The target is a bacterial DNA-binding transcriptional regulator of the IscR family, or possibly one domain of it.

Target sequence: MSANSRLTVAVHILSWMALVARKRADPVTSERIALSVNTNPVVIRRTLGLLHKAGLVRSHRGVNAGWTLAKSAAAITLRDVSAALEQEGPFGLHASPPNPGCPVGRGIQPALSRVYGSLDHLIQQHLARTTIEQVLADTLSMTPGSNGI

Starting binder: DYDFDEDDENDYEFLMDIVNDPKLYRWLMRKFRRRYGPGVNKRDFVRLFKRYLKDNDAFFAFLDQ

The predicted pose of the binder on its target:
């Protein structure tokens, strides 16, 4: 099982944008964002597109093209970000149907779907308690030179 | 324009962003050719790109390889 790396990247993008927004409200380019995240530029562009569709960022065109937050960082929860990415939960069922001639094979997927659904609900509720502003604050508290040097 | 509906507007904009940025286009074309063979042309690129836009999990997995 892996933590959803797509969520981490999206949260990084929004946290970085929130930090920059404290200084200036100017749009930031996906190239500037990609430097901070240190990942391929197509991932950044796609992620920003999904966040835009969800109303979490605004796209600006023209000479000063770029991206801005559409909401205060304090108003964006990790649940909002997770929903924007439209991802499946962390636990998948069998890739192929189990053996239908077996009572375990017939019943296991519906039984586990209920368990995984309950877990996903709890995960989403927990994510709803944390904002981008809080993530940024925690991030800065853990880095040397968070005082600007 | 042809088969785009309202839900595809962001996808069309994303496609155009890539196609009109030579650095991004070459980067992604290189990945497509590595995965699907050196014969991938621009028509194939658009077809593959549109297919990936319908399956975000597959697309992000492909981009991360």
């Amino acid at each position: 099982m892996s933590a959803n790396s797509r969520l981490t990247v999206a949260v990084h993008i929004l946290s970085w944008m929130a930090l920059v927004a404290r200084k200036r409200a100017d749009p930031v380019t996906s190239e500037r964002i990609a430097l901070s995240v240190n990942t391929n530029p197509v991932v950044i562009r796609r992620t920003l597109g999904l966040l835009h569709k969800a109303g979490l960022v605004r796209s600006h065109r023209g000479v000063n093209a770029g991206w801005t937050l559409a909401k205060s960082a304090a108003a964006i929860t990790l649940r909002d970000v997770s929903a924007a990415l439209e991802q499946e939960g962390p636990f998948g069922l069998h890739a192929s149907p189990p053996n239908p001639g077996c009572p375990v094979g017939r019943g296991i997927q519906p039984a586990l779907s209920r368990v995984y659904g309950s877990l996903d609900h709890l995960i989403q509720q927990h994510l709803a308690r944390t904002t981008i502003e809080q993530v940024l604050a925690d991030t800065l508290s853990m880095t040397p030179g968070s005082n600007g040097i | 324009d042809y088969d785009f509906d309202e839900d595809d507007e962001n996808d069309y904009e994303f496609l155009m962003d890539i196609v009109n940025d030579p650095k991004l286009y070459r980067w992604l074309m290189r990945k497509f050719r590595r995965r699907y063979g050196p014969g991938v042309n621009k028509r194939d690129f658009v077809r593959l790109f549109k297919r990936y836009l319908k399956d975000n999990d597959a697309f992000f997995a492909f981009l991360d390889q």

All structures and changes in binding described here come from computer prediction, not from laboratory measurement.

## Trial 1: N10L and F59S

What happens when the starting binder takes N10L in helix 1 and F59S in helix 4? Predicted affinity falls sharply. Asn10 lies against the target's Lys53 and Phe59 against its Arg46, but the variant cannot be placed reliably. Losing either the polar amide or the aromatic ring could be responsible. The starting design remains the template for the next change.

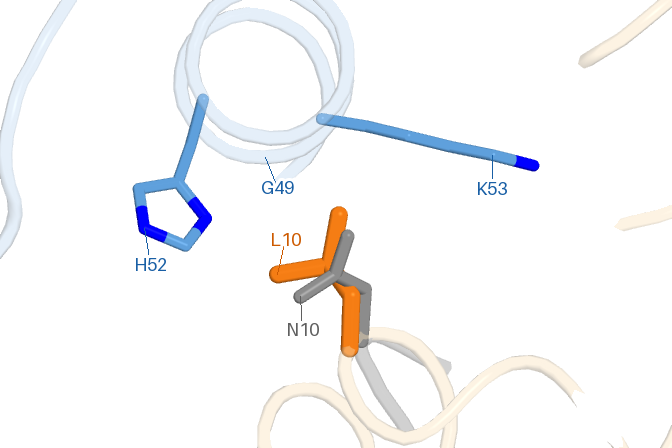
N10L, overlaid on the earlier design's pose near the target's His52 and Lys53, with the old side chain gray, the new one orange and target residues blue. Here and below, any dashes link polar atoms that lie close in one sampled model; only those that persist from model to model count as bonds in the text.

## Trial 2: N10D and L15F

How do N10D and L15F, both in helix 1, fare? The predicted effect is positive, and both enter the template. Asp10 keeps the contact with the target's Lys53 and now also rests against His52 and hydrogen-bonds to it. The binder's Asp8 gains a salt bridge to Lys53, and its Asp17 a backbone hydrogen bond with the target's Arg45. An acid plausibly suits this basic patch. Position 15 makes no lasting target contact with either side chain, though an indirect contribution cannot be excluded.

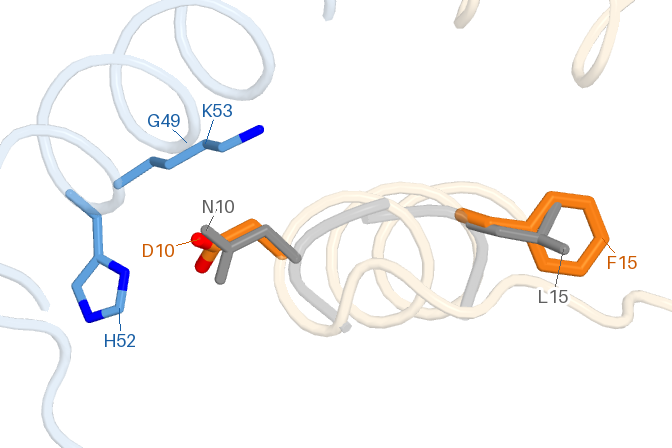
N10D and L15F, with the target's Gly49, His52 and Lys53.

## Trial 3: F14A and L53R

What about F14A in helix 1 with L53R in helix 3? The variant scores far below the template and is dropped. Phe14 covers the target's Val42, Arg45 and Arg46, while Leu53 only grazes Arg46. No dependable binding arrangement emerges afterwards. Alanine removes a broad packing surface and arginine brings positive charge near Arg46, so either may hurt.

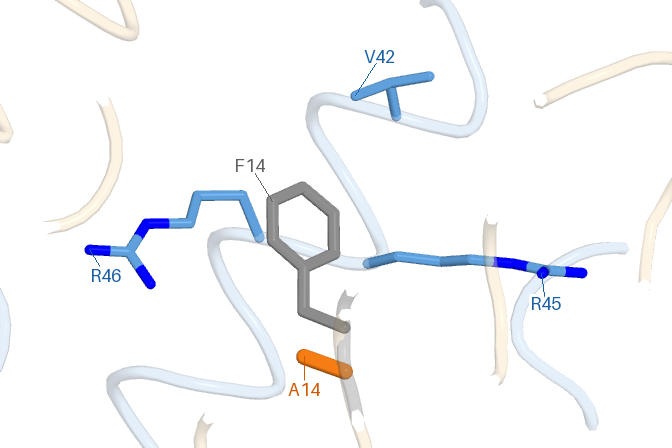
F14A, with the target's Val42, Arg45 and Arg46.

## Trial 4: D17L and L24V

Does the binder gain from D17L in helix 1 and L24V in helix 2? It is a poorer predicted binder, so the template stays. Leu17 only brushes the target's Arg45 and Trp67, without the backbone hydrogen bond of Asp17. Val24 meets the target's Pro41 and Arg45 just as leucine does, and the binder's Ile18 also reaches Arg45. Removing an acid beside an arginine may be the cost, but the changes are not separated.

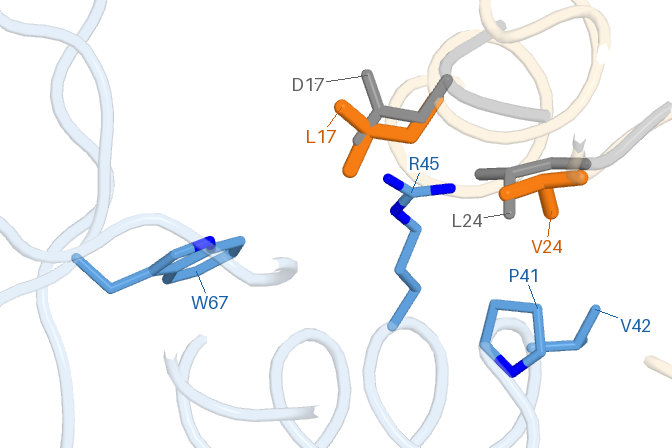
L24V and D17L, with the target's Pro41, Val42, Arg45 and Trp67.

## Trial 5: W27Y and N56D

What follows from W27Y in helix 2 and N56D in helix 4? Predicted affinity is essentially unchanged, and neither is adopted here. Tyr27 keeps tryptophan's packing against the target's Asn40 and Val42, adding a hydrogen bond to Asn40. Asp56 replaces a hydrogen bond to the target's Arg46 with salt bridges to Arg6 and Arg46. However, the binder's Phe60 leaves the target's Leu50, and Asp17 loses its backbone bond with Arg45. Gains and losses may cancel.

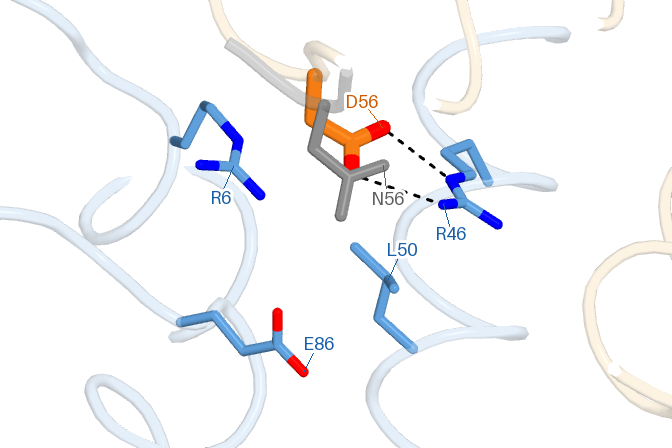
N56D, with the target's Arg6, Arg46 and Leu50.

## Trial 6: F60D

How does F60D alone, in helix 4, affect the design? It is expected to reduce affinity greatly and is rejected. Phe60 nestles among the target's Arg6, Val43, Arg46 and Leu50. Asp60 forms salt bridges with both arginines but gives up Val43 and Leu50, and the binder's Asp11 loses its bridge to Arg46. Charge pairing apparently cannot replace a large ring in this partly hydrophobic site.

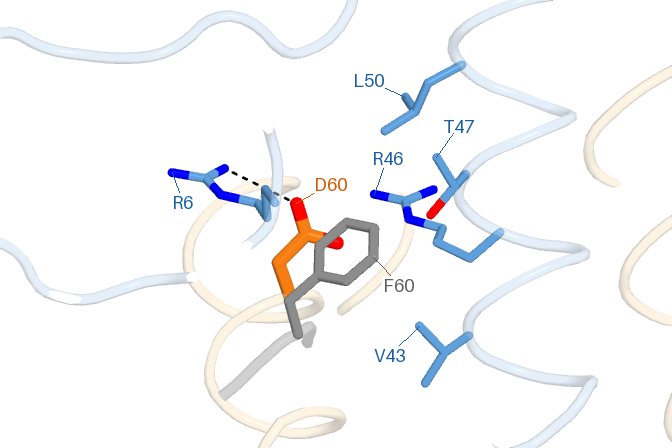
F60D, with the target's Arg6, Val43, Arg46 and Leu50.

## Trial 7: L24F and L53D

What do L24F in helix 2 and L53D in helix 3 do together? The predicted effect is strongly negative, and both are discarded. Leu24 sits against the target's Pro41 and Arg45, and Leu53 at the edge of Arg46, but the variant's position is uncertain. Phenylalanine might crowd the interface, or a charge at 53 might unsettle the binder's own fold.

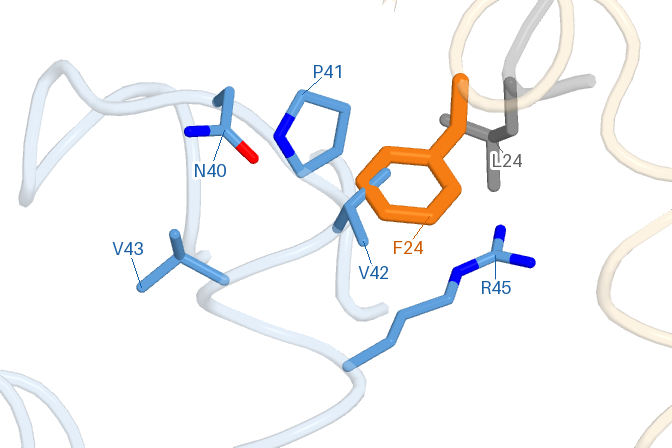
L24F, overlaid on the earlier design's pose near the target's Pro41, Val42 and Arg45.

## Trial 8: F14L and F59L

Can leucine replace two rings, through F14L and F59L? The variant scores below the template and is not kept. Leu14 still touches the target's Arg45 and Arg46 but no longer Val42, while Leu59 retains the contact with Arg46. Salt bridges also shift: the binder's Asp17 gains one to Arg45 as Asp21 loses one, and Asp11 gains one to the target's Lys53. The smaller side chains probably cover this surface less fully.

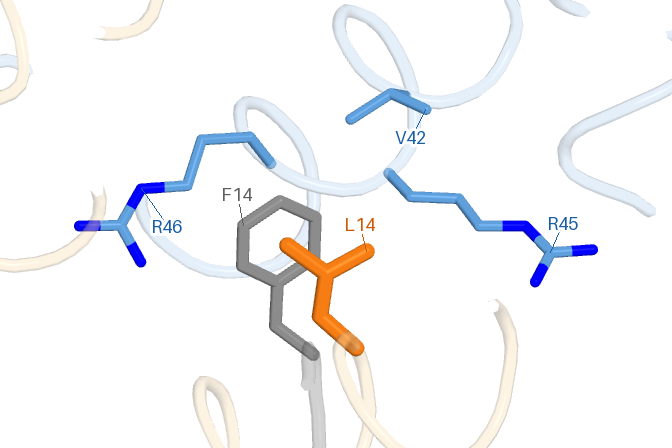
F14L, with the target's Val42, Arg45 and Arg46.

## Trial 9: N56A and L63V

What is the result of N56A and L63V, both in helix 4? Predicted affinity drops steeply, leaving the template as it is. Asn56 hydrogen-bonds to the target's Arg46. Leu63 lies on its Val42 and Val43 and makes a backbone hydrogen bond with Asn40. The variant has no trustworthy placement, perhaps because alanine lacks the polar group and valine has less reach.

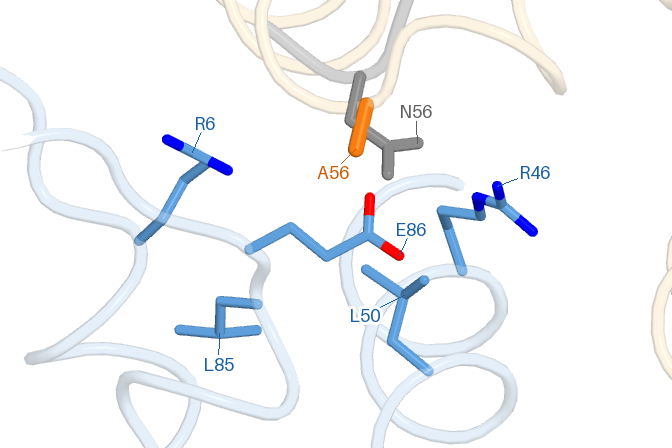
N56A, with the target's Arg6, Arg46 and Leu50.

## Trial 10: N56G

And N56G on its own? This makes a poorer predicted binder and is set aside. Gly56 loses the hydrogen bond to the target's Arg46 and scarcely reaches Arg6, while the binder's Phe60 slips off the target's Leu50. A partner for Arg46 seems useful here, although glycine may also loosen helix 4.

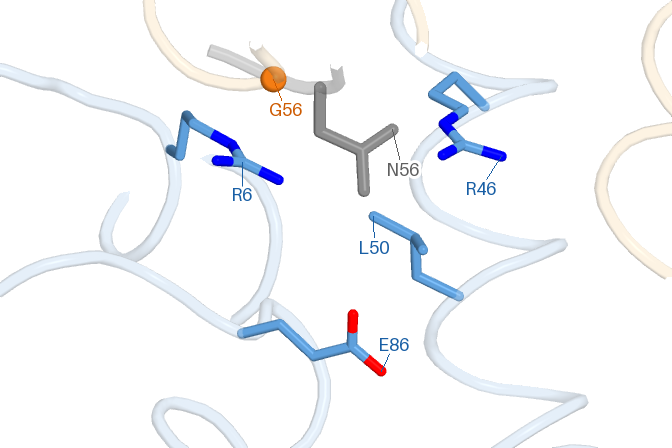
N56G, with the target's Arg6, Arg46 and Leu50.

## Trial 11: E13D and F14H

How do the neighbouring changes E13D and F14H in helix 1 perform? The predicted effect is negative, so neither is retained. Glu13 forms a salt bridge with the target's Arg61, which the shorter Asp13 does not maintain. His14 keeps the target's Arg45 and Arg46 but loses Val42, as Leu14 did. The binder's Ile18 also leaves Val42, and Asp8 and Asp11 lose their bridges, though Asp17 gains one. Both reach at 13 and hydrophobic bulk at 14 may matter.

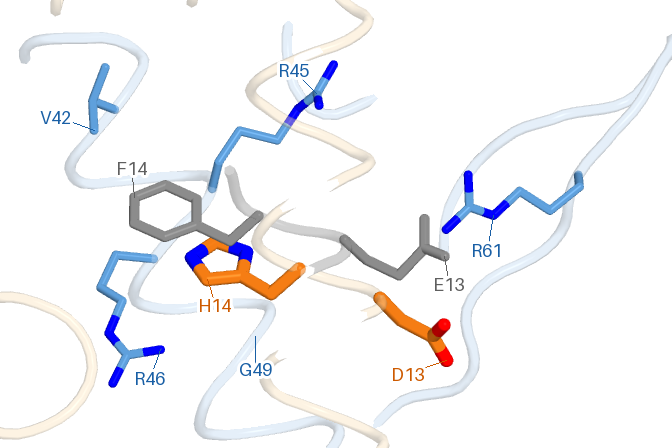
F14H and E13D, with the target's Val42, Arg45, Arg46 and Arg61.

## Trial 12: L24K and D64N

What comes of L24K in helix 2 and D64N in helix 4? Predicted affinity rises, and the pair joins the template. Lys24 stays on the target's Pro41 and exchanges Arg45 for Val42, a contact its long hydrocarbon stem can supply. Asn64 lightly touches the target's Thr39, Asn40 and Val43, whereas Asp64 grazes only Val43. The salt bridge to Arg45 passes from the binder's Asp21 to Asp17. These modest shifts do not reveal which change helps.

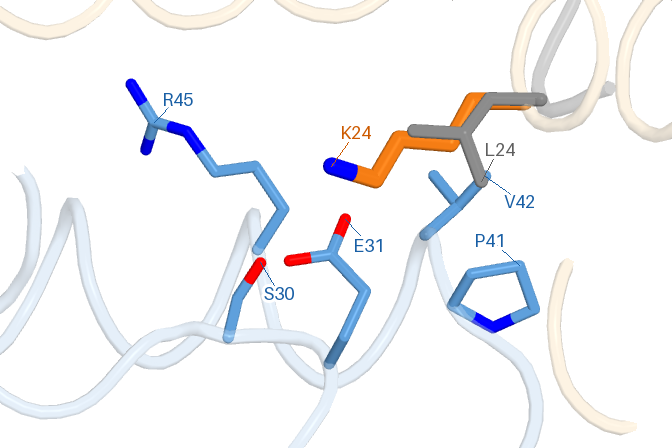
L24K, with the target's Glu31, Pro41, Val42 and Arg45.

## Trial 13: F14Y and L53F

What if the binder takes F14Y and L53F? It becomes a much poorer predicted binder, and both are dropped. In the template, Phe14 spans the target's Val42, Arg45 and Arg46, and Leu53 just reaches Arg46. The variant finds no reliable pose. The added hydroxyl at 14 or the extra bulk at 53 may be hard to accommodate.

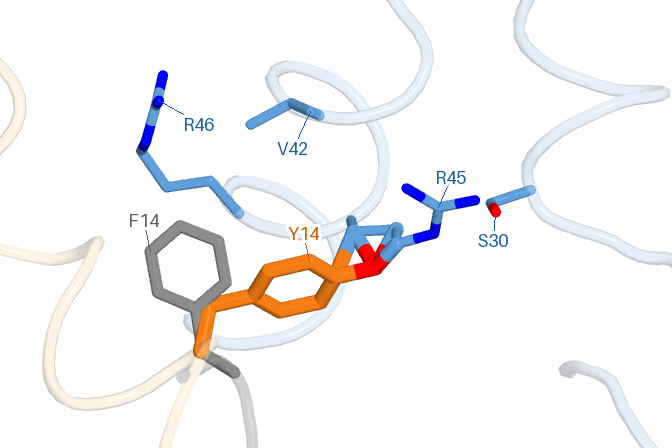
F14Y, with the target's Val42, Arg45 and Arg46.

## Trial 14: N56E and F60D

How does helix 4 respond to N56E with F60D? The combination is expected to reduce affinity severely and is not adopted. Asn56 bonds to the target's Arg46, and Phe60 packs among Arg6, Val43, Arg46 and Leu50, but the new contacts cannot be established. Since F60D alone was already very unfavorable in trial 6, this says little about glutamate at 56.

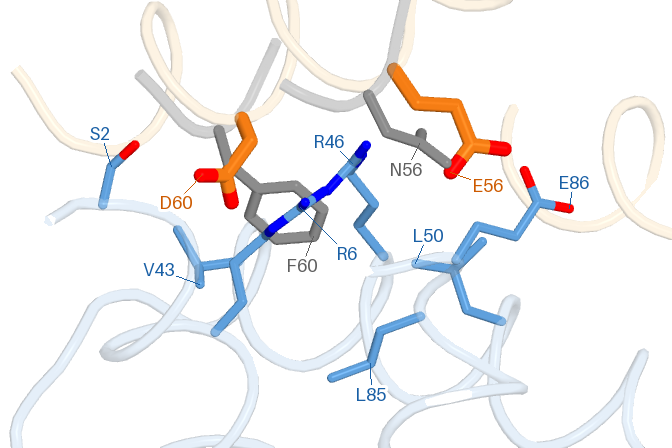
F60D and N56E, with the target's Arg6, Val43, Arg46 and Leu50.

## Trial 15: I18V and D21E

What is the effect of I18V in helix 1 and D21E in the following loop? The variant scores far below the template, which stands. Ile18 rests on the target's Val42, and Asp21 lies near the like-charged Glu31. Without a dependable pose, the cause is open: valine may weaken the packing, or the longer acid may increase repulsion.

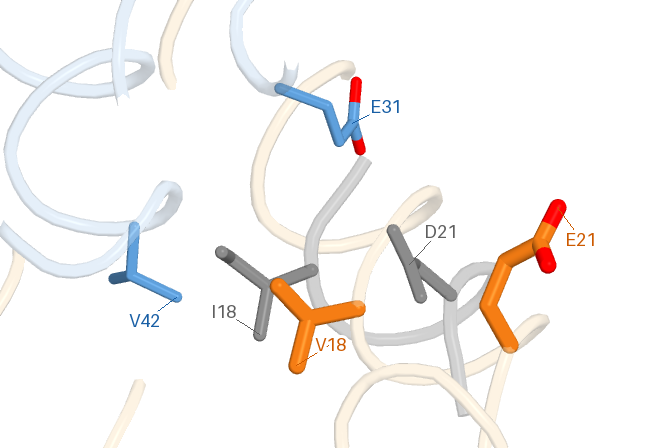
I18V and D21E, with the target's Glu31 and Val42.

## Trial 16: N56D

What does N56D do by itself? It is expected to enhance affinity and becomes part of the template. The hydrogen bond to the target's Arg46 turns into a salt bridge, and the binder's Asn64 gains a hydrogen bond to the target's Thr39, although Phe60 leaves Leu50. Adding charge without changing size appears to suit this arginine. In trial 5, W27Y or the different template may have masked the benefit.

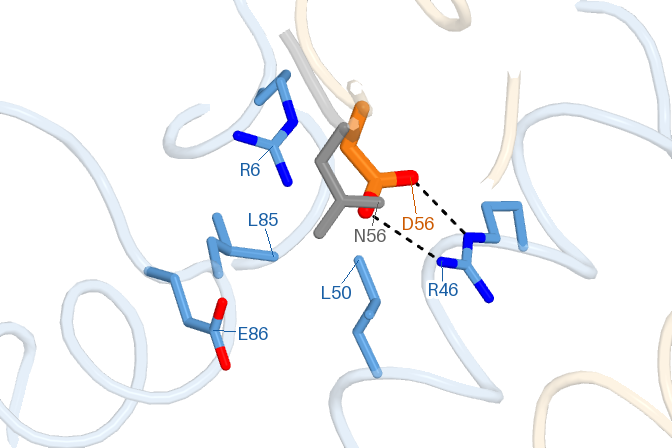
N56D, with the target's Arg6, Arg46 and Leu50.

## Trial 17: D8I

How does D8I, in the loop before helix 1, fare? Predicted affinity falls a long way, and Asp8 stays. The aspartate leans on the target's Lys53 and forms a salt bridge with it, while Ile8 makes no stable target contact. This single change suggests that the charge pair is important.

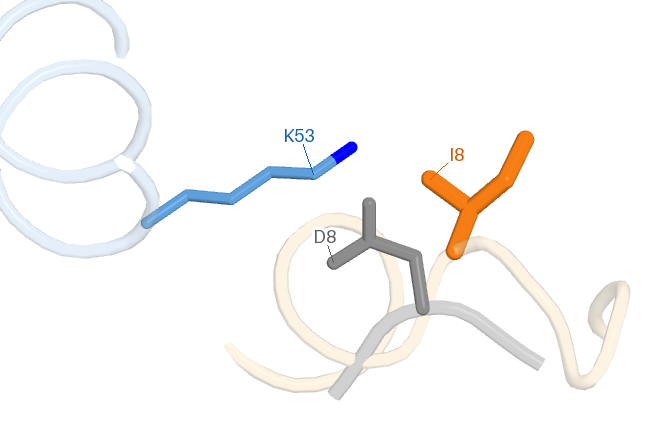
D8I, with the target's Lys53.

## What the target wants

The best design is the template from trial 16, carrying N10D, L15F, L24K, N56D and D64N. It is a far better predicted binder than the start, with a confidently modelled interface.

Final binder: DYDFDEDDEDDYEFFMDIVNDPKKYRWLMRKFRRRYGPGVNKRDFVRLFKRYLKDDDAFFAFLNQ

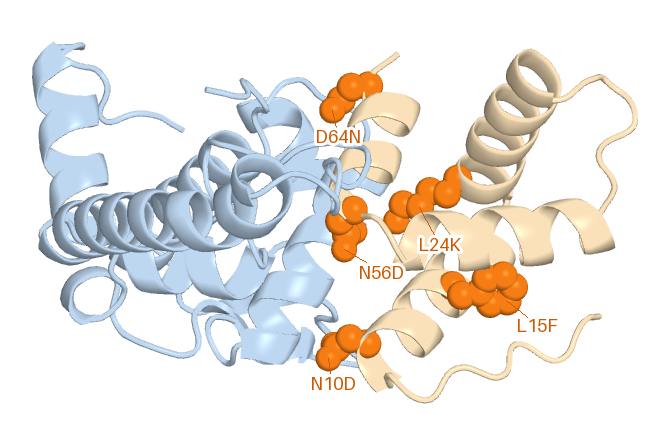
The whole final complex, with the target pale blue, the binder pale orange and side chains that differ from the start as orange spheres.

The predictions favor acids facing the target's basic residues. The binder's Asp8 and Asp10 meet Lys53, with Asp10 also bonding to His52. Asp11 and Asp56 pair with Arg46, Glu13 with Arg61, Asp17 with Arg45 and Asp57 with Arg6. Single changes support aspartate at 8 and 56 most directly. In the final model, the binder's Lys24 supplies the opposite charge to the target's Glu31, while Asn64 hydrogen-bonds to Thr39.

They also favor hydrophobic cover for the target's Val42 and Val43, provided by the binder's Phe14, Ile18, Trp27, Phe60 and Leu63. The evidence is clearest for Phe60. Every variant replacing Phe14 or Leu53 is a poorer predicted binder too, though each carries a second change.

The predictions argue against removing the acid at 8, stripping the side chain from 56, or trading the ring at 60 for an acid, even when that creates new salt bridges.